Engineer: The site mixes positive and negative charges with aromatic rings, spread over helices and loops. What side chains should an antibody Fv offer such a surface on this integrase from Sordariomycetes?

Target: MAKKHNKKLAIVRQWNQYIQDGALENWQRLLKDLGLEGEFRSKNQCRKALKKIWVNIYDFLEAVKVGKPVPRFKTEAELSHYTLRTDRVFPKKHITKGSPLANLMAHIVG

Starting Fv: VH: EVQLQQSGADLVKPGASVKLSCTASGFTFTSQLIHWVKQRPEQGLEWIGRINPDMDSTKYDPKFQGKATITTDTSSNTAYLQLSSLTSEDTAVYYCASDYFFPGAYMEYWGQGTSVTVSS VL: DIQMTQSPASLSASVGETVTITCRASGNIDNLLAWYQQKQGKSPQLLVYSASNLADGVPSRFSGSGSGTQYSLKINSLQPEDFGSYYCQHLYKLPTTFGGGTKLEIK

Backbone model:
Amino acid sequence: MAKKHNKKLAIVRQWNQYIQDGALENWQRLLKDLGLEGEFRSKNQCRKALKKIWVNIYDFLEAVKVGKPVPRFKTEAELSHYTLRTDRVFPKKHITKGSPLANLMAHIVG
Amino acid sequence: EVQLQQSGADLVKPGASVKLSCTASGFTFTSQLIHWVKQRPEQGLEWIGRINPDMDSTKYDPKFQGKATITTDTSSNTAYLQLSSLTSEDTAVYYCASDYFFPGAYMEYWGQGTSVTVSS
Amino acid sequence: DIQMTQSPASLSASVGETVTITCRASGNIDNLLAWYQQKQGKSPQLLVYSASNLADGVPSRFSGSGSGTQYSLKINSLQPEDFGSYYCQHLYKLPTTFGGGTKLEIK
Repeated sequence: MAKKHNKKLAIVRQWNQYIQDGALENWQRLLKDLGLEGEFRSKNQCRKALKKIWVNIYDFLEAVKVGKPVPRFKTEAELSHYTLRTDRVFPKKHITKGSPLANLMAHIVG
Repeated sequence: EVQLQQSGADLVKPGASVKLSCTASGFTFTSQLIHWVKQRPEQGLEWIGRINPDMDSTKYDPKFQGKATITTDTSSNTAYLQLSSLTSEDTAVYYCASDYFFPGAYMEYWGQGTSVTVSS
Repeated sequence: DIQMTQSPASLSASVGETVTITCRASGNIDNLLAWYQQKQGKSPQLLVYSASNLADGVPSRFSGSGSGTQYSLKINSLQPEDFGSYYCQHLYKLPTTFGGGTKLEIK
């Protein structure tokens, strides 16, 4: 296993630890960590709030780990170009259907 | 302050290989992309490829696939460019440049360049 | 892959004149374009990033503009230290490519 493979396996593990079982409380924590204000009483409300949030998952988890604000991009295009340029791409085969990651990743074209 | 120090000039024979180095200081090495750029005498700039040391991830211009190999040694904050099967077309100055992830996509800091001369 | 067409290839101008260098991309690059200056015998130096933002320490007589596929670098009131070569580069996707360059000679 090369170092770059280990980094991508590590990010999958870090995300799984962060989102746990994907219950509503974990979705609510995600939105709070993104700095989104409001009461989100269902996963559907959370999904709608995530619709135009442009973040790189590596940047998100790094920022949360150290308690810093999460960097956000202004557009989907900026996020996509950054993600592909850096190869900080979350492995698509490890995205659980219906998870918040699916919503955040739906806008990234590889 | 960011500095990229490149290895000295090389005179090499056709068919040989050469490995150029680029040592970074003044920043966290794993927070930058390191690019390599070729400039033949009196010619323009050609992008060779880049490495993300944090991801150990490389990308190349297709024209340099098989010619160039980019690696890093994170313990010494050094990126390397290896050129194989050298020909006169490889005679050039080679630059490394750092590209801070965000914001903006640009090569902000450049090394001083390394001259490679391939003589028959 | 996106090709950059830079013009003119060479340009002669006098101190105090204003010049414009252009780059055309073969496809939309969403303002992800940089301009570099390379003085003779030196490394390239970043002048402009994201099409229109001046890098730190770059004199205000330089300006970048454009959108989509058409971009320009303007140099007002040329100074003796401005001669050299200028390159654009798109950073929209990999591979990134440079324009062919413009050699600016001061009369």

Analyst: The structures and effects here are a model's predictions, plausible but unverified. The starting Fv has no reliable placement on the target. Numbering is sequential along each chain; binder residues carry VH or VL, and unprefixed residues are the target's.

Engineer: Where does VL Leu32→Tyr, in CDR-L1, land relative to the start?

Analyst: Far above it in the prediction. The complex now has a defined pose, with VL Tyr32 against His81 on a target helix. A broad aromatic ring probably suits histidine better than leucine's branched chain does. This becomes the parent, the best design so far, on which the next change is made.

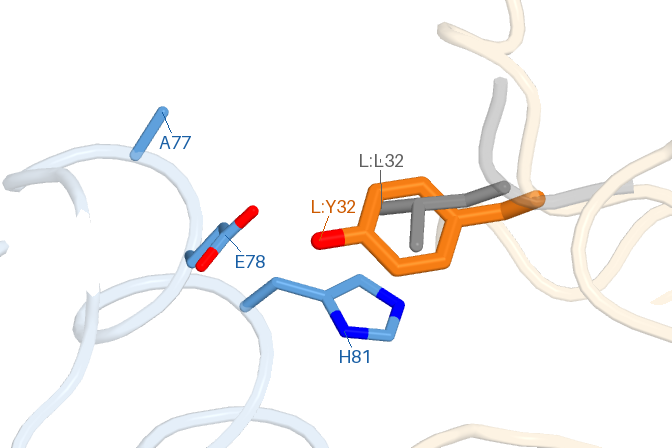
VL Leu32→Tyr near Ala77, Glu78 and His81, with the old side chain gray, the new one orange and target residues blue. These views use one predicted model apiece and draw its polar contacts as dashes; the text follows the consensus of the predictions, so the two can differ.

Engineer: With VH Asn52→Asp, in CDR-H2, is the predicted binding tighter than the parent's?

Analyst: No, far weaker. VH Asn52 hydrogen-bonds to the backbone of Thr86, while the variant has no dependable pose. Aspartate is similar in shape but adds a charge and lacks the amide's hydrogen-bond donor, which this spot may need.

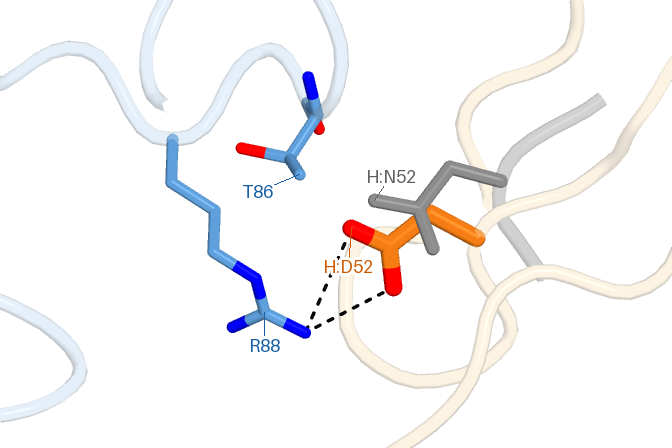
VH Asn52→Asp near Thr86 and Arg88.

Engineer: Quick check on VL Tyr32→Gly: gain, loss or wash?

Analyst: A large predicted loss. Glycine leaves no side chain to rest against His81, and the placement becomes uncertain.

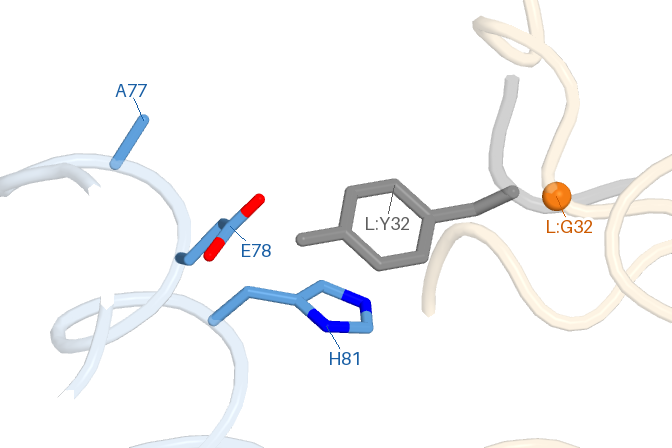
VL Tyr32→Gly near Ala77, Glu78 and His81.

Engineer: Say whether VH Met55→Pro, in CDR-H2, raises predicted binding.

Analyst: It doesn't; it lowers it sharply. Methionine nestles among Lys7, Lys8, Tyr58, Asp87 and Arg88, whereas proline reaches only Lys7 and Tyr58. Neighboring VH Asp54 also trades its salt bridge with Arg88 for a backbone hydrogen bond. Proline is probably too short and rigid to fill this space.

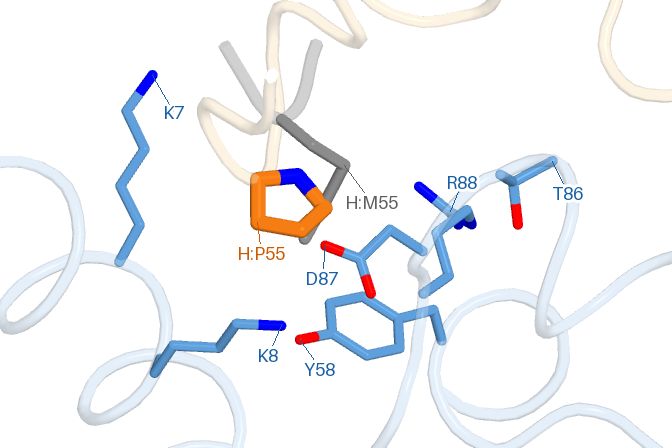
VH Met55→Pro near Lys7, Lys8, Tyr58, Asp87 and Arg88.

Engineer: Does VH Ala105→Gly, in CDR-H3, improve recognition?

Analyst: No; predicted recognition is about the same. Alanine only grazes His81 and Arg85, and glycine grazes Arg85. A backbone hydrogen bond to Arg85 shifts from VH Phe101 to VH Phe102, while VH Pro103 takes over Phe73 from VH Phe102 and also meets Glu78. These exchanges seem to cancel, and the parent stays.

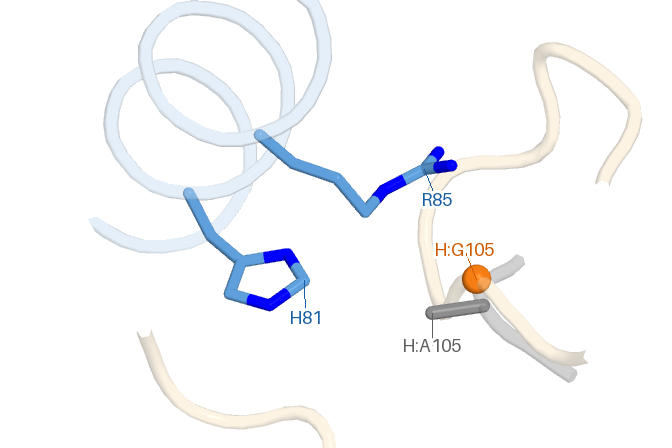
VH Ala105→Gly near His81 and Arg85.

Engineer: Is VH Asp99→Tyr, also in CDR-H3, a stronger or weaker binder?

Analyst: Much weaker, as modelled. VH Asp99 forms a salt bridge with Arg85, and with tyrosine no convincing pose emerges. A neutral ring likely cannot replace that charge pairing.

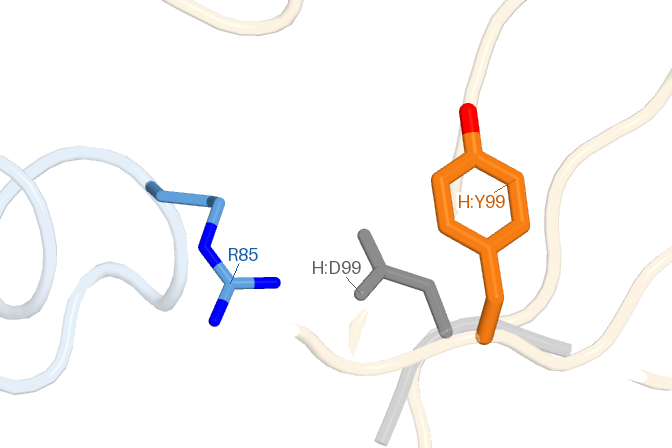
VH Asp99→Tyr near Arg85, with the variant laid onto the earlier design's pose.

Engineer: Where does VL Tyr32→Asp land relative to the parent?

Analyst: Far below it in the prediction, with no settled pose. A short, charged side chain apparently cannot supply the surface that tyrosine offers His81.

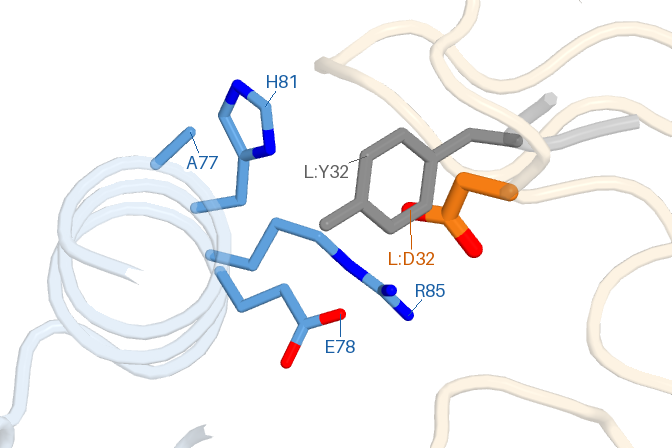
VL Tyr32→Asp near Ala77, Glu78, His81 and Arg85.

Engineer: Does VH Asp56→Glu, in CDR-H2, bind more tightly?

Analyst: No, it is expected to bind about as tightly. Aspartate lies against Lys3, while the longer glutamate hydrogen-bonds to the backbone of His5. One peripheral contact seems as good as the other, and the change is not kept.

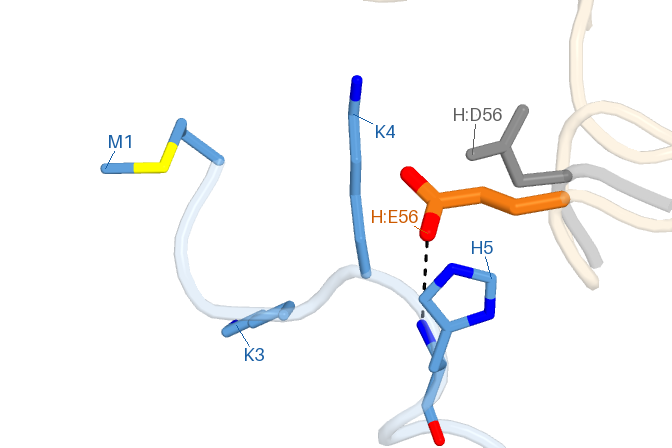
VH Asp56→Glu near Lys3, Lys4 and His5.

Engineer: And VL Leu91→Tyr, in CDR-L3: gain, loss or wash?

Analyst: A large predicted loss. Both residues hydrogen-bond to His81 through their backbone, so the contacts don't explain it. The larger ring may simply fit poorly.

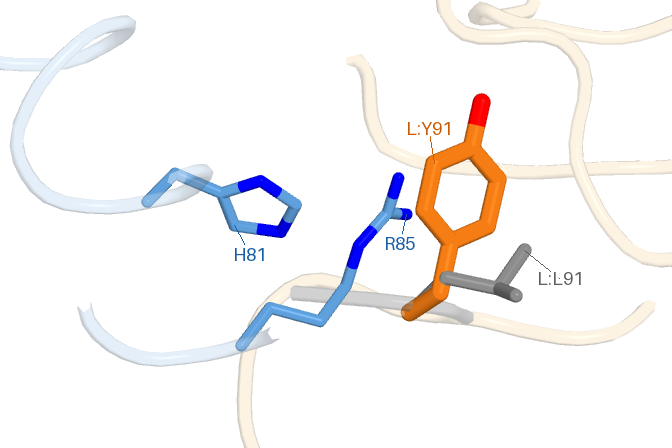
VL Leu91→Tyr near His81 and Arg85.

Engineer: Say whether VL Tyr32→Ala raises binding.

Analyst: It doesn't; predicted binding falls steeply and the pose becomes unreliable. A methyl group is presumably too small to cover His81 as the ring does.

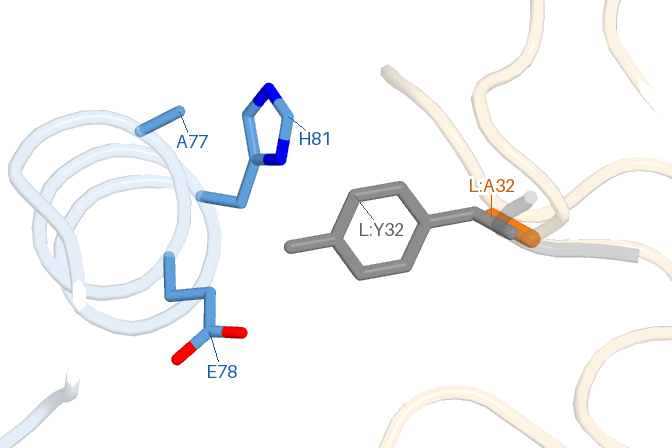
VL Tyr32→Ala near Ala77, Glu78 and His81.

Engineer: Does VL Tyr32→Ser improve recognition?

Analyst: No, predicted recognition worsens greatly, again without a trustworthy pose. Serine offers a hydroxyl but neither tyrosine's ring nor its reach, so a hydroxyl alone appears insufficient beside His81.

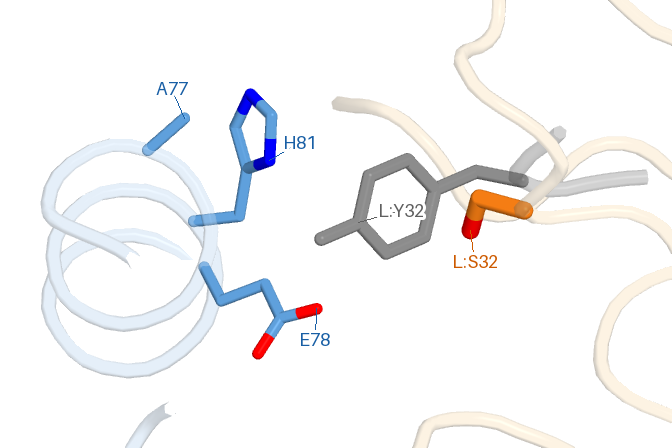
VL Tyr32→Ser near Ala77, Glu78 and His81.

Engineer: Is VH Phe102→Tyr, in CDR-H3, stronger or weaker than the parent?

Analyst: Stronger, in the prediction. Phenylalanine rests against Phe73, whereas tyrosine here only brushes Tyr82, so these contacts don't account for the gain. The change keeps the ring and adds a hydroxyl, which may suit a partly polar surface. This is the new parent.

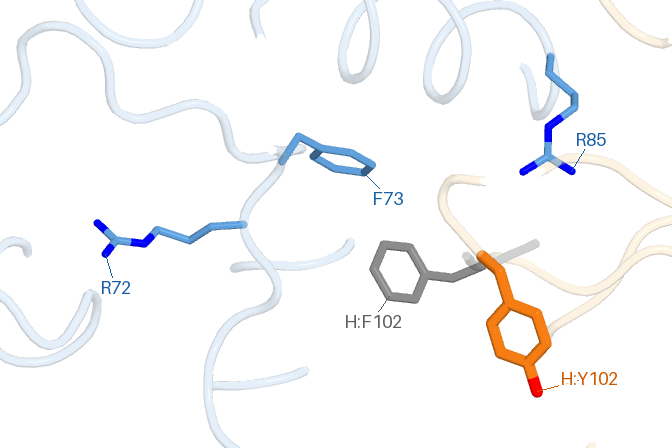
VH Phe102→Tyr near Arg72, Phe73 and Arg85.

Engineer: Where does VL Tyr32→Ala land when made on this parent?

Analyst: Far below it, as modelled. The ring against His81 is gone and the placement is again uncertain. VH Tyr102 does not compensate.

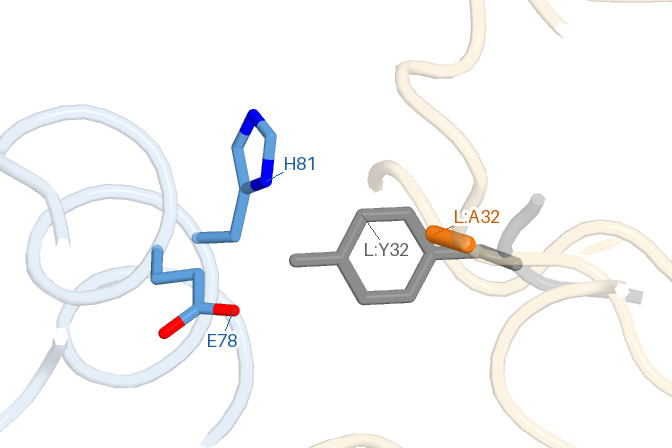
VL Tyr32→Ala near Glu78 and His81.

Engineer: Does VH Asp99→Gln bind more tightly?

Analyst: No, far less tightly in the prediction, with no dependable pose. Glutamine can hydrogen-bond but cannot keep the salt bridge to Arg85. Taken with the tyrosine result, that suggests the negative charge matters, though both replacements are also larger.

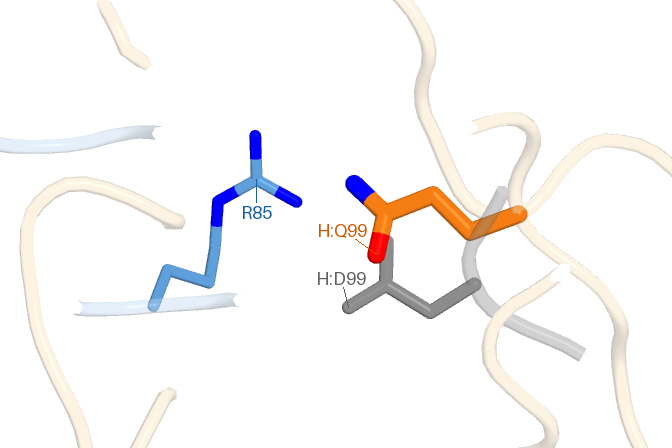
VH Asp99→Gln near Arg85.

Engineer: Quick check on VL Leu94→Tyr, in CDR-L3: gain, loss or wash?

Analyst: A predicted gain. Leucine has no consistent contact with the target, while tyrosine lies against Arg85 and hydrogen-bonds to its backbone. Its longer reach and polar tip probably make both possible. This becomes the parent.

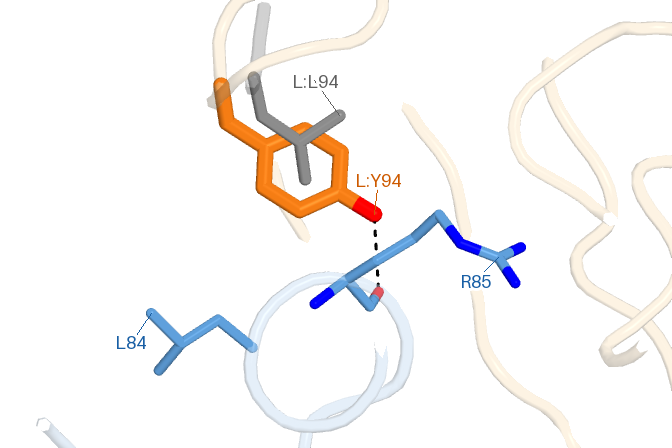
VL Leu94→Tyr near Leu84 and Arg85.

Engineer: Say whether VL Leu91→Asn raises binding.

Analyst: It doesn't; it lowers predicted binding, though less drastically than tyrosine did on the earlier parent. VL Asn91 keeps the backbone hydrogen bond to His81, but neighboring VL Tyr92 loses its own. Since both a larger ring and a polar amide fare worse, leucine may help shape this loop.

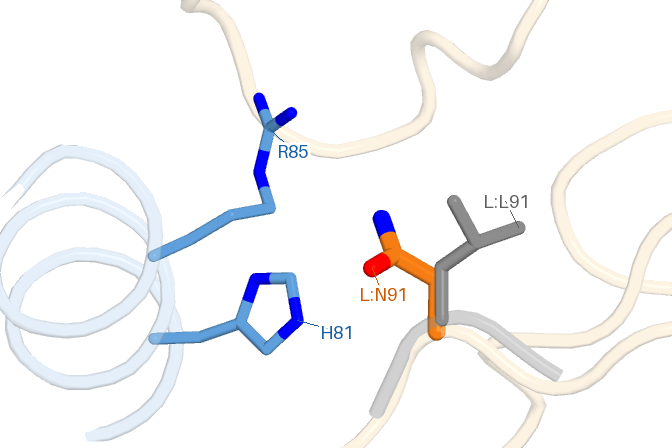
VL Leu91→Asn near His81 and Arg85.

Engineer: Which design comes out best overall?

Analyst: The one carrying VL Leu32→Tyr, VH Phe102→Tyr and VL Leu94→Tyr. It has a confidently modelled interface and is predicted to bind far better than the start. In this complex, VH Tyr102 hydrogen-bonds to Asp59 and sits against Pro71, Phe73 and Tyr82. That could explain its benefit, although this fuller fit is absent at the step that introduces it.

Final Fv: VH: EVQLQQSGADLVKPGASVKLSCTASGFTFTSQLIHWVKQRPEQGLEWIGRINPDMDSTKYDPKFQGKATITTDTSSNTAYLQLSSLTSEDTAVYYCASDYFYPGAYMEYWGQGTSVTVSS VL: DIQMTQSPASLSASVGETVTITCRASGNIDNYLAWYQQKQGKSPQLLVYSASNLADGVPSRFSGSGSGTQYSLKINSLQPEDFGSYYCQHLYKYPTTFGGGTKLEIK

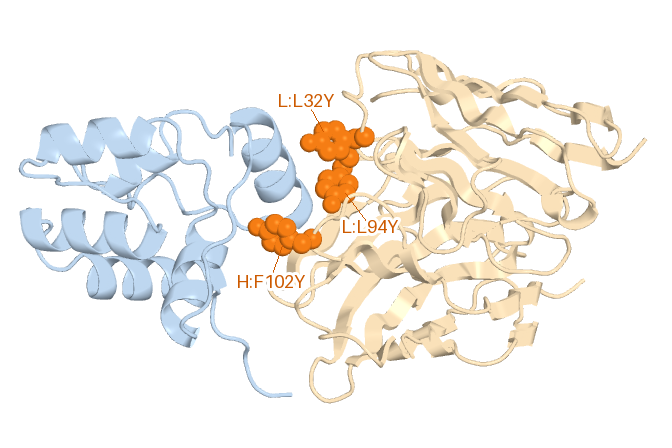
The whole final complex, with the target pale blue, the binder pale orange and side chains that differ from the start as orange spheres.

Engineer: So what does this target want from a binder?

Analyst: The predictions favor a grip centered on His81 and Arg85. For His81, they favor an aromatic ring at VL 32 and leucine at VL 91, with backbone hydrogen bonds from VL Leu91 and VL Tyr92. For Arg85, they favor aspartate's charge at VH 99 and tyrosine at VL 94. VH Leu33, VH Arg50 and the backbones of VH Tyr100 and VH Phe101 also engage that arginine, though no step changes them.

Farther out, the predictions favor tyrosine at VH 102, a neutral amide at VH 52 for the Thr86 backbone, and long, flexible methionine at VH 55, beside the salt bridges from VH Asp54 to Lys7 and Arg88. VH 56 tolerates glutamate and VH 105 glycine, without gain.

They disfavor small or nonaromatic residues at VL 32, neutral replacements at VH 99, aspartate at VH 52, proline at VH 55, and tyrosine or asparagine at VL 91. Tyrosine seems to help only where its ring and hydroxyl have room and partners, and where it displaces no salt bridge.